# Substitutions in an antibody Fv directed at a glyoxalase family protein

The target was a glyoxalase family protein from Myxococcota.

Target sequence: MSKSKSVITWFEIPCADLDRAARFYEAMTGTKLRRMEFVGVPHAMLASSEDVDVGGALVADPNNAPSGKGTVVYLDARGELDAWLERAQRAGGTIALPKTSIGEIGEIAFVIDTEGNRVGLHTR

Starting heavy (HC) and light (LC) chain variable domains, each numbered sequentially: VH: EVQLLQSGAELVRPGALVKLSCKASGFPDNHVQMHWVKQRPEQGLEWFGWIFQLLGLTIYDPKFQGKASITADTSSNTAYLQLSSLTSEDTAVYYCAGFYYGPNYEAYWGQGTSVTVSS VL: DVLMTQTPLSLPVSLGDQASISCRSSQSLVRSDGENYLEWYLQKPGQSPKLLIYKASNRASGVPDRFSGSGSGTDFTLKISRVEAEDLGVYYCFQSKSDPYTFGGGTKLEIK

Backbone model:
């Protein structure tokens, strides 16, 4: 599949407890999140497998609270959506939309993370 | 008990417009995809499109764009199929079907609405 | 459009016979999760269609185990190990991998 230009360059998922949030996303994705600080704000970095066109982070910023409303980001489950959902549930997340086929777009799901954010998951 | 109840039979003239309804009851949430399927007399099944209200997404078979309009009303849990510029080729039974695409698929079909276009 | 070709168009049987219905798609029905997005429906006379099999081989709730689905990619088969009178009707395969979704032409299972 050819590489496409993204309309976003970075995303952030707010958290109240960075350690708790990082445990959830590490469990769900099966990856380790590297810790960093930007201008005194703790981050846990979400990274793609090899080619990082768009990255993001869990961010513990008191001015940006977790929410089940607003913008929804979709994380790429890379063909492993069933496994991600199973691990998310075991890690304390809630399945807000089970794996759902939407034609050629692929499969999606929604989870509520341990912070209360509603996050999309997608695979083609 | 999950049910899809479709509106009653229609006898209409060529060139008319008809709006068919499909009322959902007993569904626990709005995660169902609602499909519309046409069956002409003594013929097979033909898919028109679906609506997924949770995402506000509607997908059509391109052959029926312009002929068919698929909508839904969240407050009444009712999906609609509007057919325009009716011809004798639109004489058919029209089914709505609700699908859940979870770990185990669930499919619920309405009883069908007969539309007869006669001159 | 994905063309779905069923054979045979008509399948006369005696009660208790094994029946086998073939469905071929013009494109692979496999997605990145490794699953085949192929369904089987039965429409009994005067009734709405009912789901028998999803993802090529999974029986829907309440479907007797005499029904089995198999195949992958572009070639799929529905088998009925011992036909009963309640199994008579028209069987349709259906792909839900690519827009627009498409049905096969149907196979009528009827008494000899």
């Amino acid at each position: 599949m050819s590489k496409s230009k993204s309309v976003i360059t970075w995303f952030e998922i707010p958290c109240a407890d960075l350690d708790r949030a990082a445990r959830f996303y590490e469990a769900m994705t099966g990856t380790k999140l590297r810790r960093m600080e930007f201008v005194g704000v703790p981050h846990a970095m979400l990274a793609s497998s090899e080619d990082v066109d768009v990255g993001g982070a869990l961010v513990a910023d008191p001015n940006n609270a977790p929410s089940g409303k607003g913008t929804v980001v979709y994380l790429d489950a890379r063909g492993e959506l069933d496994a991600w959902l199973e691990r998310a549930q075991r890690a304390g997340g809630t399945i807000a939309l089970p794996k759902t086929s939407i034609g050629e777009i692929g499969e999606i799901a929604f989870v509520i993370d341990t912070e209360g954010n509603r996050v999309g998951l997608h695979t083609r | 008990e999950v049910q899809l109840l479709q509106s009653g039979a229609e006898l209409v003239r060529p060139g008319a417009l008809v709006k068919l309804s499909c009322k959902a009851s007993g569904f626990p949430d709005n995660h169902v995809q609602m499909h519309w399927v046409k069956q002409r007399p003594e013929q097979g099944l033909e898919w028109f499109g679906w609506i997924f209200q949770l995402l506000g997404l509607t997908i059509y078979d391109p052959k029926f764009q312009g002929k068919a309009s698929i909508t839904a009303d969240t407050s009444s849990n009712t999906a609609y199929l509007q057919l325009s510029s009716l011809t004798s080729e639109d004489t058919a039974v029209y089914y709505c079907a609700g699908f859940y695409y979870g770990p185990n698929y669930e499919a619920y079909w309405g009883q069908g609405t007969s539309v007869t276009v006669s001159s | 459009d994905v063309l779905m070709t069923q054979t045979p168009l008509s399948l006369p049987v005696s009660l208790g016979d094994q029946a086998s219905i073939s469905c071929r798609s013009s494109q692979s029905l496999v997605r990145s999760d490794g699953e085949n997005y192929l369904e089987w429906y039965l429409q009994k006379p005067g009734q709405s269609p009912k789901l028998l099999i999803y993802k090529a081989s999974n029986r829907a709730s309440g479907v007797p185990d005499r029904f089995s689905g198999s195949g992958s990619g572009t070639d799929f088969t529905l088998k009925i190990s011992r036909v009963e009178a309640e199994d008579l009707g028209v069987y349709y395969c259906f792909q839900s991998k690519s827009d627009p979704y498409t049905f096969g032409g149907g196979t009528k299972l009827e008494i000899k």

All structures and binding changes described here were computed, and none was checked by experiment.

## Trial 1

HC F52Y was combined with LC Y37H and K55R. The starting design could not be placed reliably on the target, so the original residues had no assignable contacts. The substitutions were predicted to weaken binding. The variant's placement was also uncertain, leaving no structural explanation.

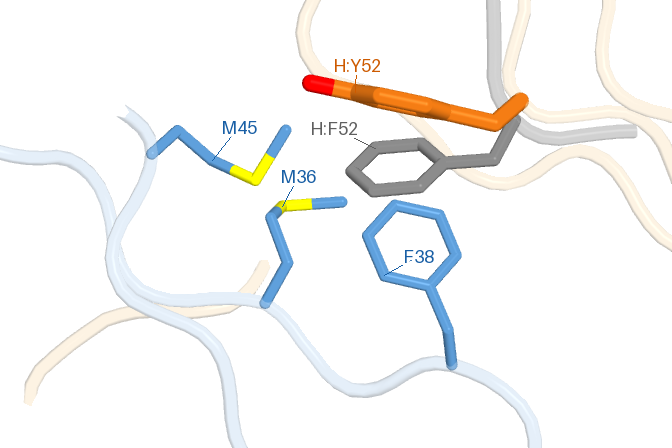
HC F52Y near target Met36, Phe38 and Met45, with the old binder overlaid on the new pose (old side chain gray, new orange, target residues blue). The close-ups each come from a single predicted structure, whose polar contacts are dashed; some don't hold up in repeat predictions, and the text doesn't count them.

## Trial 2

LC S32A, S98R and Y101I were made in the starting design, again at positions with no known partners. Predicted affinity decreased. With neither design reliably positioned, the loss could not be traced to any contact.

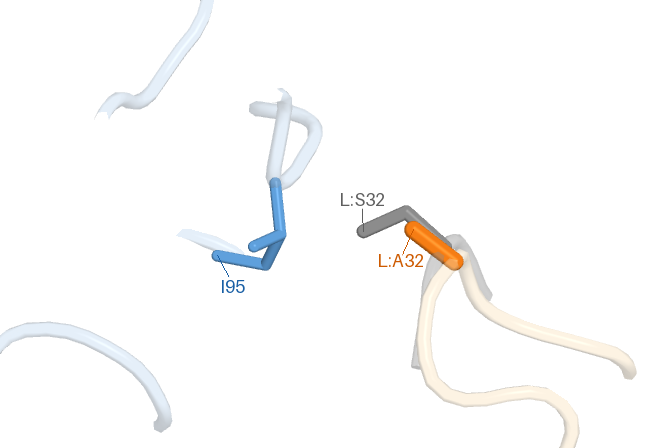
LC S32A near target Ile95, with the old binder overlaid on the new pose.

## Trial 3

HC V32L and F99I accompanied LC S98K, all at positions whose contacts were still undefined. By the model, the variant was about as likely to bind as the start, which remained the working design. LC Lys98 lay against target Glu104, a reasonable pairing of charges, while neither new HC residue made lasting contact.

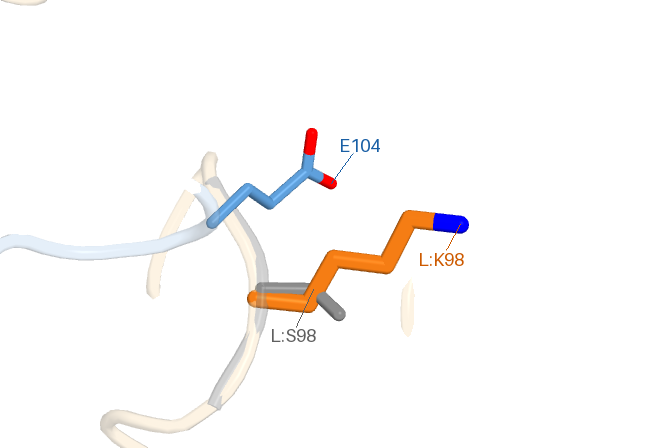
LC S98K beside target Glu104.

## Trial 4

HC D29F and LC D33S replaced two aspartates with no established partners. The pair was predicted to strengthen binding, and the variant became the working design.

The Fv now had a defined pose. LC Ser33 grazed target Gly79 and Glu107, whereas HC Phe29 had no consistent partner. Removing a negative charge near Glu107 may have relieved repulsion, although the two substitutions were never tested separately.

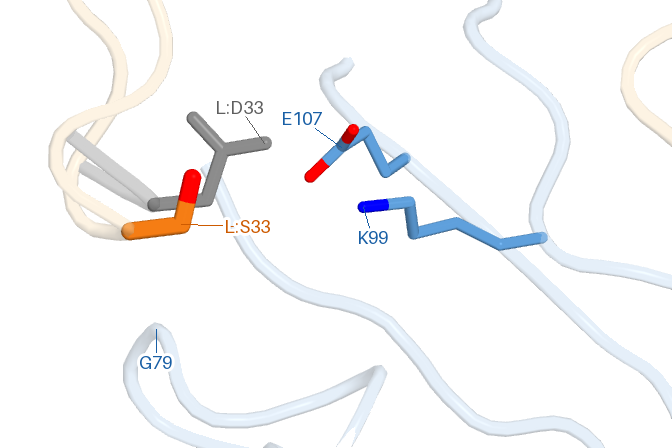
LC D33S with target Gly79, Lys99 and Glu107.

## Trial 5

This trial made HC F52R and L57Y with LC D99T. HC Phe52 had rested on target Leu97, Thr100 and Ile102, and HC Leu57 had brushed Ile105. LC Asp99 had hydrogen-bonded through its backbone to target Glu104, despite their like charges.

Predicted affinity decreased sharply, and the defined pose disappeared. Arginine at HC 52 was a plausible cause, since a charge is costly to bury against a largely nonpolar patch, but the other substitutions could have contributed.

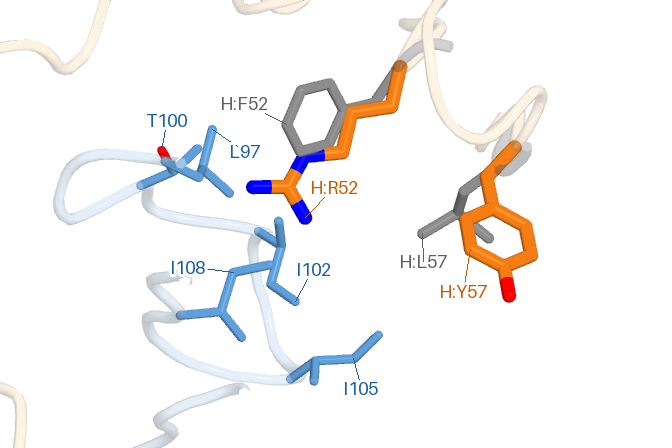
HC F52R and L57Y, overlaid on the earlier design's pose, with target Leu97, Thr100, Ile102, Ile105 and Ile108.

## Trial 6

HC Y101K and LC Y37K exchanged two tyrosines for lysines. HC Tyr101 had packed against target Thr100 and Ser101. LC Tyr37 had contacted target Ser101 and Glu107, hydrogen-bonding to the latter.

The variant was less likely to bind, by the model. HC Lys101 only skimmed target Pro98 and Lys99, LC Lys37 only skimmed Ser101, and HC Leu55 lost contact with Ile102. The flexible lysines probably could not reproduce the rings' close fit along this strand.

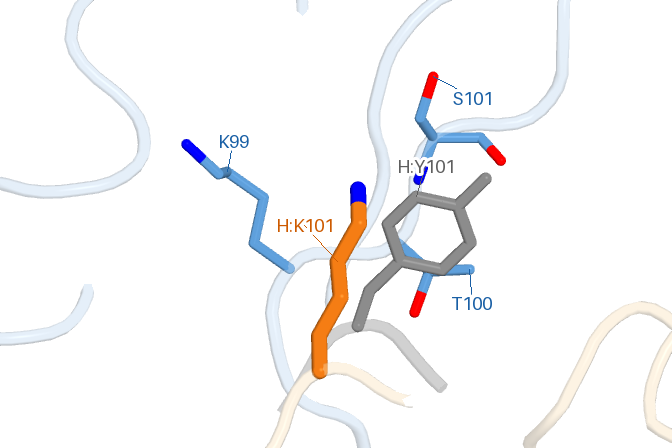
HC Y101K with target Lys99, Thr100 and Ser101.

## Trial 7

LC S33N, S96R and Y101H were made together. LC Ser33 had lightly contacted target Gly79 and Glu107, and LC Ser96 had done the same with Ser101 and Gly103. LC Tyr101 had lain against target Gly103 and hydrogen-bonded to its backbone.

These substitutions were predicted to weaken binding greatly, and no reliable pose remained. Arginine may have been too bulky for the serine's place, and histidine too short to reach the backbone as tyrosine had.

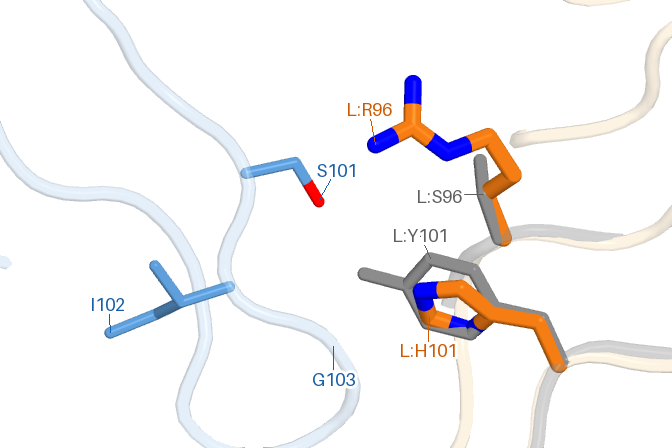
LC Y101H and S96R with target Ser101, Ile102 and Gly103.

## Trial 8

HC L54G was paired with HC G102L. HC Leu54 had packed against target Leu97 and Phe110, while HC Gly102 had just reached Pro98.

Predicted affinity decreased, and the variant could not be positioned with confidence. Glycine at HC 54 removed a side chain from a hydrophobic patch, a likely cost. Leucine at HC 102 may also have crowded its loop.

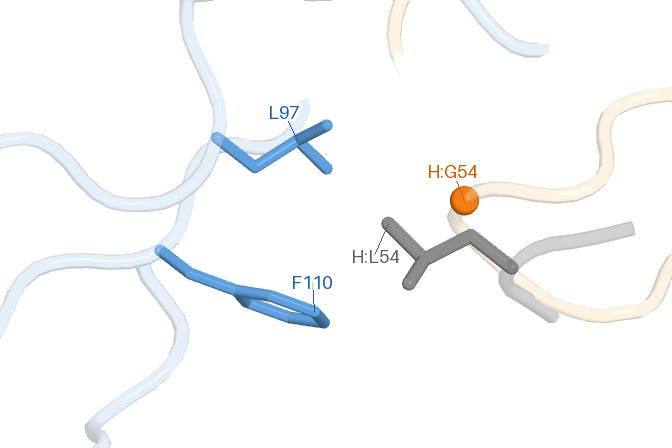
HC L54G with target Leu97 and Phe110.

## Trial 9

HC L55I came with LC K97R and S98R. HC Leu55 had sat against target Ile102 and Ile108. LC Lys97 had shared a backbone-to-backbone hydrogen bond with target Glu104, which LC Ser98 only grazed.

By the model, this variant was more likely to bind, and it became the working design. HC Ile55 kept both hydrophobic partners, LC Arg98 formed a salt bridge with target Glu104, and LC Asp99 settled against that glutamate. LC Arg97 only brushed Gly103 and Glu104, and LC Ser32 lost hydrogen bonds to target Thr123 and Arg124.

The salt bridge may have outweighed these losses. However, positive charge at LC 98 had brought no net gain in the combinations of trials 2 and 3, so any benefit probably depended on the surrounding residues.

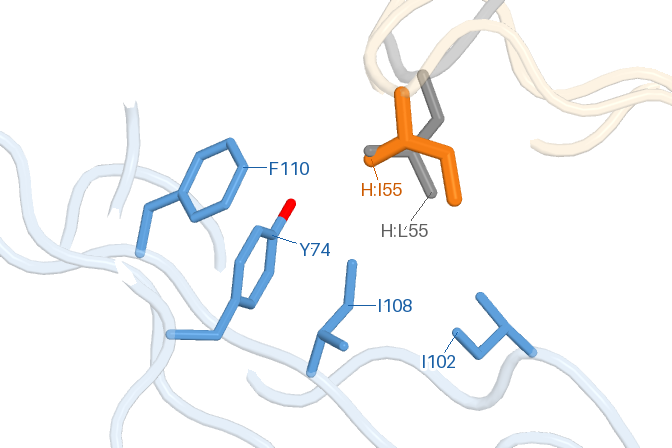
HC L55I with target Tyr74, Ile102, Ile108 and Phe110.

## Trial 10

HC N30D was joined by LC R31S and E35D. HC Asn30 had no persistent contact. LC Arg31 had hydrogen-bonded to target Ser101 and the Gly103 backbone while resting on Gly106 and Glu107. LC Glu35 had formed a salt bridge with target Lys99, close to the acidic Asp82 and Glu107.

Predicted affinity increased, and all three substitutions entered the working design. HC Asp30 made no lasting contact, and LC Asp35 kept both the salt bridge and the acidic neighbors. LC Ser31 hydrogen-bonded to target Glu107, LC Ser32 regained its bond to Thr123, and LC Ser33 gained bonds to Lys99 and Glu107. Shorter side chains may have let this loop seat its serines more closely.

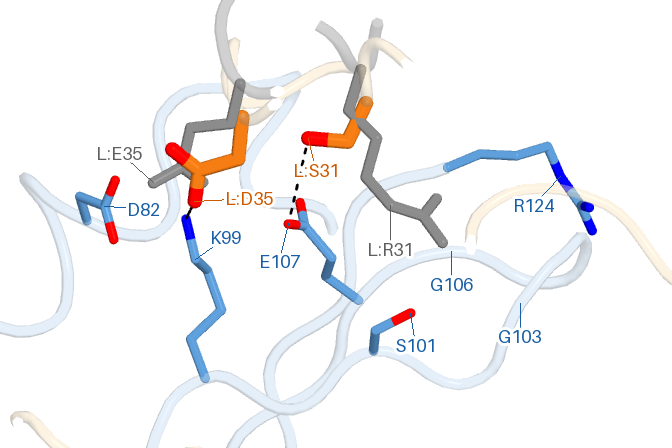
LC E35D and R31S with target Asp82, Lys99, Ser101, Gly103, Gly106, Glu107 and Arg124.

## Trial 11

The substitutions were HC Y101Q and LC S32Y. HC Tyr101 had covered target Thr100 and Ser101, and LC Ser32 had hydrogen-bonded to Thr123. Predicted affinity was essentially unchanged, so the working design stayed.

HC Gln101 preserved the packing and added a hydrogen bond to the target Ser101 backbone. LC Tyr32 lay against target Arg78, Gly79 and Arg124, and LC Ser33 against Gly79. Meanwhile, hydrogen bonds from LC Ser33, Ser96 and Arg97 to target Lys99, Ser101 and Gly103, respectively, disappeared. Gains and losses apparently canceled.

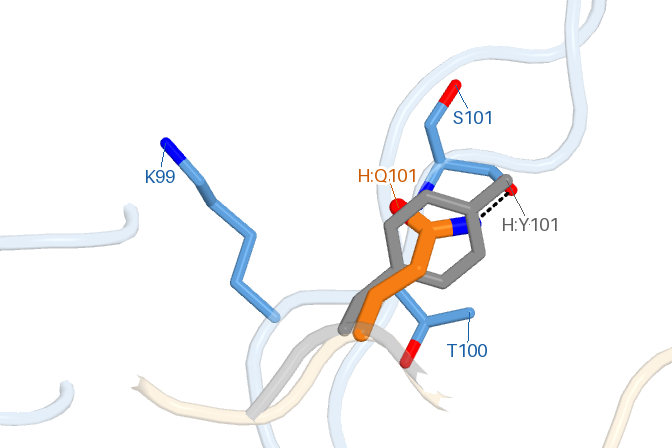
HC Y101Q with target Lys99, Thr100 and Ser101.

## Trial 12

HC F52M and G102T changed the residue lying on target Leu97, Thr100 and Ile102 and the one grazing Pro98. The pair was predicted to leave binding much as it was and was not retained.

HC Met52 kept Leu97 and Thr100 but lost Ile102. HC Thr102 still only grazed Pro98, and HC Tyr100 lost its packing there. Methionine's nonpolar bulk probably served well enough in place of the ring.

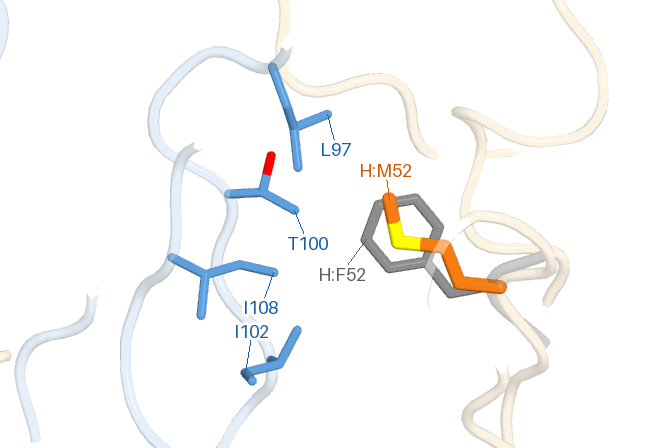
HC F52M with target Leu97, Thr100, Ile102 and Ile108.

## Trial 13

HC V32M, Y101G and G102T were combined. HC Val32 had no regular partner, HC Tyr101 had packed on target Thr100 and Ser101, and HC Gly102 had brushed Pro98. The model made this variant less likely to bind.

HC Met32 found no partner, and HC Gly101 only skimmed target Pro98 through Thr100. HC Thr102 gained hydrogen bonds to the Lys99 backbone, but the LC Arg98 salt bridge was lost, as were bonds from LC Ser32 to Thr123 and LC Arg97 to Gly103. Because G102T had been tolerated in trial 12, removing the side chain at HC 101 was the likelier cause.

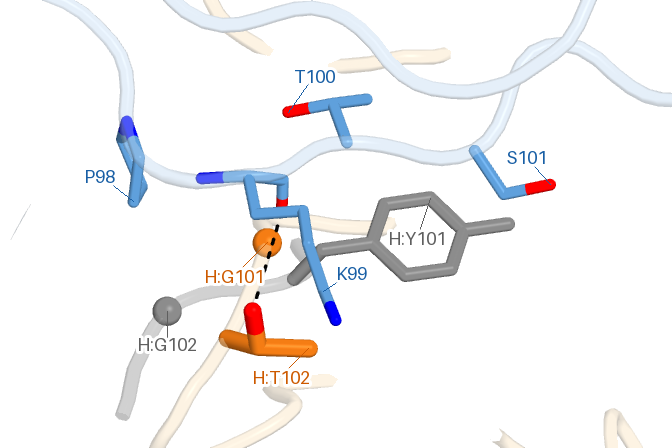
HC Y101G and G102T with target Pro98, Lys99, Thr100 and Ser101.

## Trial 14

HC W50T was made with LC R97W and R98I. HC Trp50 had packed against target Ile102. In the working design, LC Arg97 had hydrogen-bonded to the backbones of target Gly103 and Glu104, and LC Arg98 had formed the salt bridge with Glu104.

A large decrease in predicted affinity followed. HC Thr50 made no stable contact, LC Ile98 hardly reached Glu104, and LC Trp97 lay on Ser101, Gly106 and Glu107 without the hydrogen bonds. LC Ser31 gained packing on Glu107, but HC Gln33 lost its bond to the Ser101 backbone and HC Phe52 left Leu97 and Thr100. Disrupting hydrophobic and polar anchors together probably explained the size of the drop.

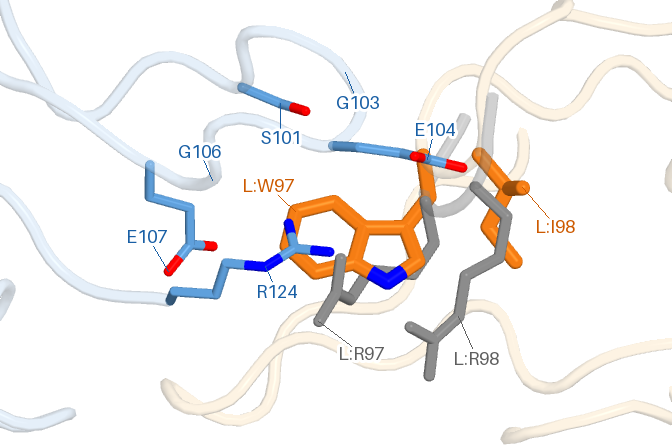
LC R97W and R98I with target Ser101, Gly103, Glu104, Gly106, Glu107 and Arg124.

## The final design

The best design came from trial 10 and carried HC D29F, N30D and L55I with LC R31S, D33S, E35D, K97R and S98R. It was predicted to bind far more strongly than the start, with moderate confidence in its modelled interface.

Final sequences: VH: EVQLLQSGAELVRPGALVKLSCKASGFPFDHVQMHWVKQRPEQGLEWFGWIFQLIGLTIYDPKFQGKASITADTSSNTAYLQLSSLTSEDTAVYYCAGFYYGPNYEAYWGQGTSVTVSS VL: DVLMTQTPLSLPVSLGDQASISCRSSQSLVSSSGDNYLEWYLQKPGQSPKLLIYKASNRASGVPDRFSGSGSGTDFTLKISRVEAEDLGVYYCFQSRRDPYTFGGGTKLEIK

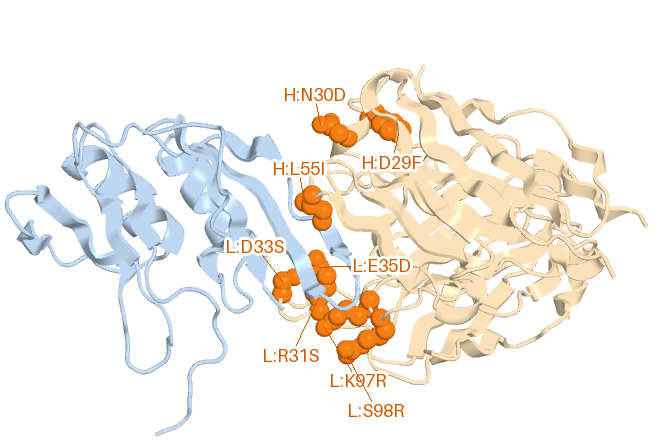
The final complex, with the target pale blue, the binder pale orange and side chains that differ from the start shown as orange spheres.

## What the predictions favored

The interface centered on the target stretch from Leu97 to Phe110. Because substitutions always came in groups, the preferences at individual positions remained inferences.

For the hydrophobic patch around target Leu97, Ile102, Ile108 and Phe110, the predictions favored substantial nonpolar side chains: HC Trp50, Phe or Met at HC 52, HC Leu54 and HC Ile55. Along target Thr100 and Ser101, they favored Tyr or Gln at HC 101, supported by HC Gln33 bonding to the target backbone.

The light chain supplied most of the polar contacts. The favored arrangement had serines at LC 31 to 33 bonding to target Lys99, Glu107 and Thr123, and an acidic residue at LC 35 paired with Lys99. LC Tyr37 and Tyr101 both packed and hydrogen-bonded, at Glu107 and Gly103 respectively, while arginines at LC 97 and 98 engaged the Gly103 backbone and Glu104.

The predictions argued against placing charge or very small residues on the hydrophobic patch, replacing contact tyrosines with lysine or glycine, adding bulk at LC 96, leaving aspartate at LC 33 near target Glu107, and trading the arginines at LC 97 and 98 for hydrophobic residues.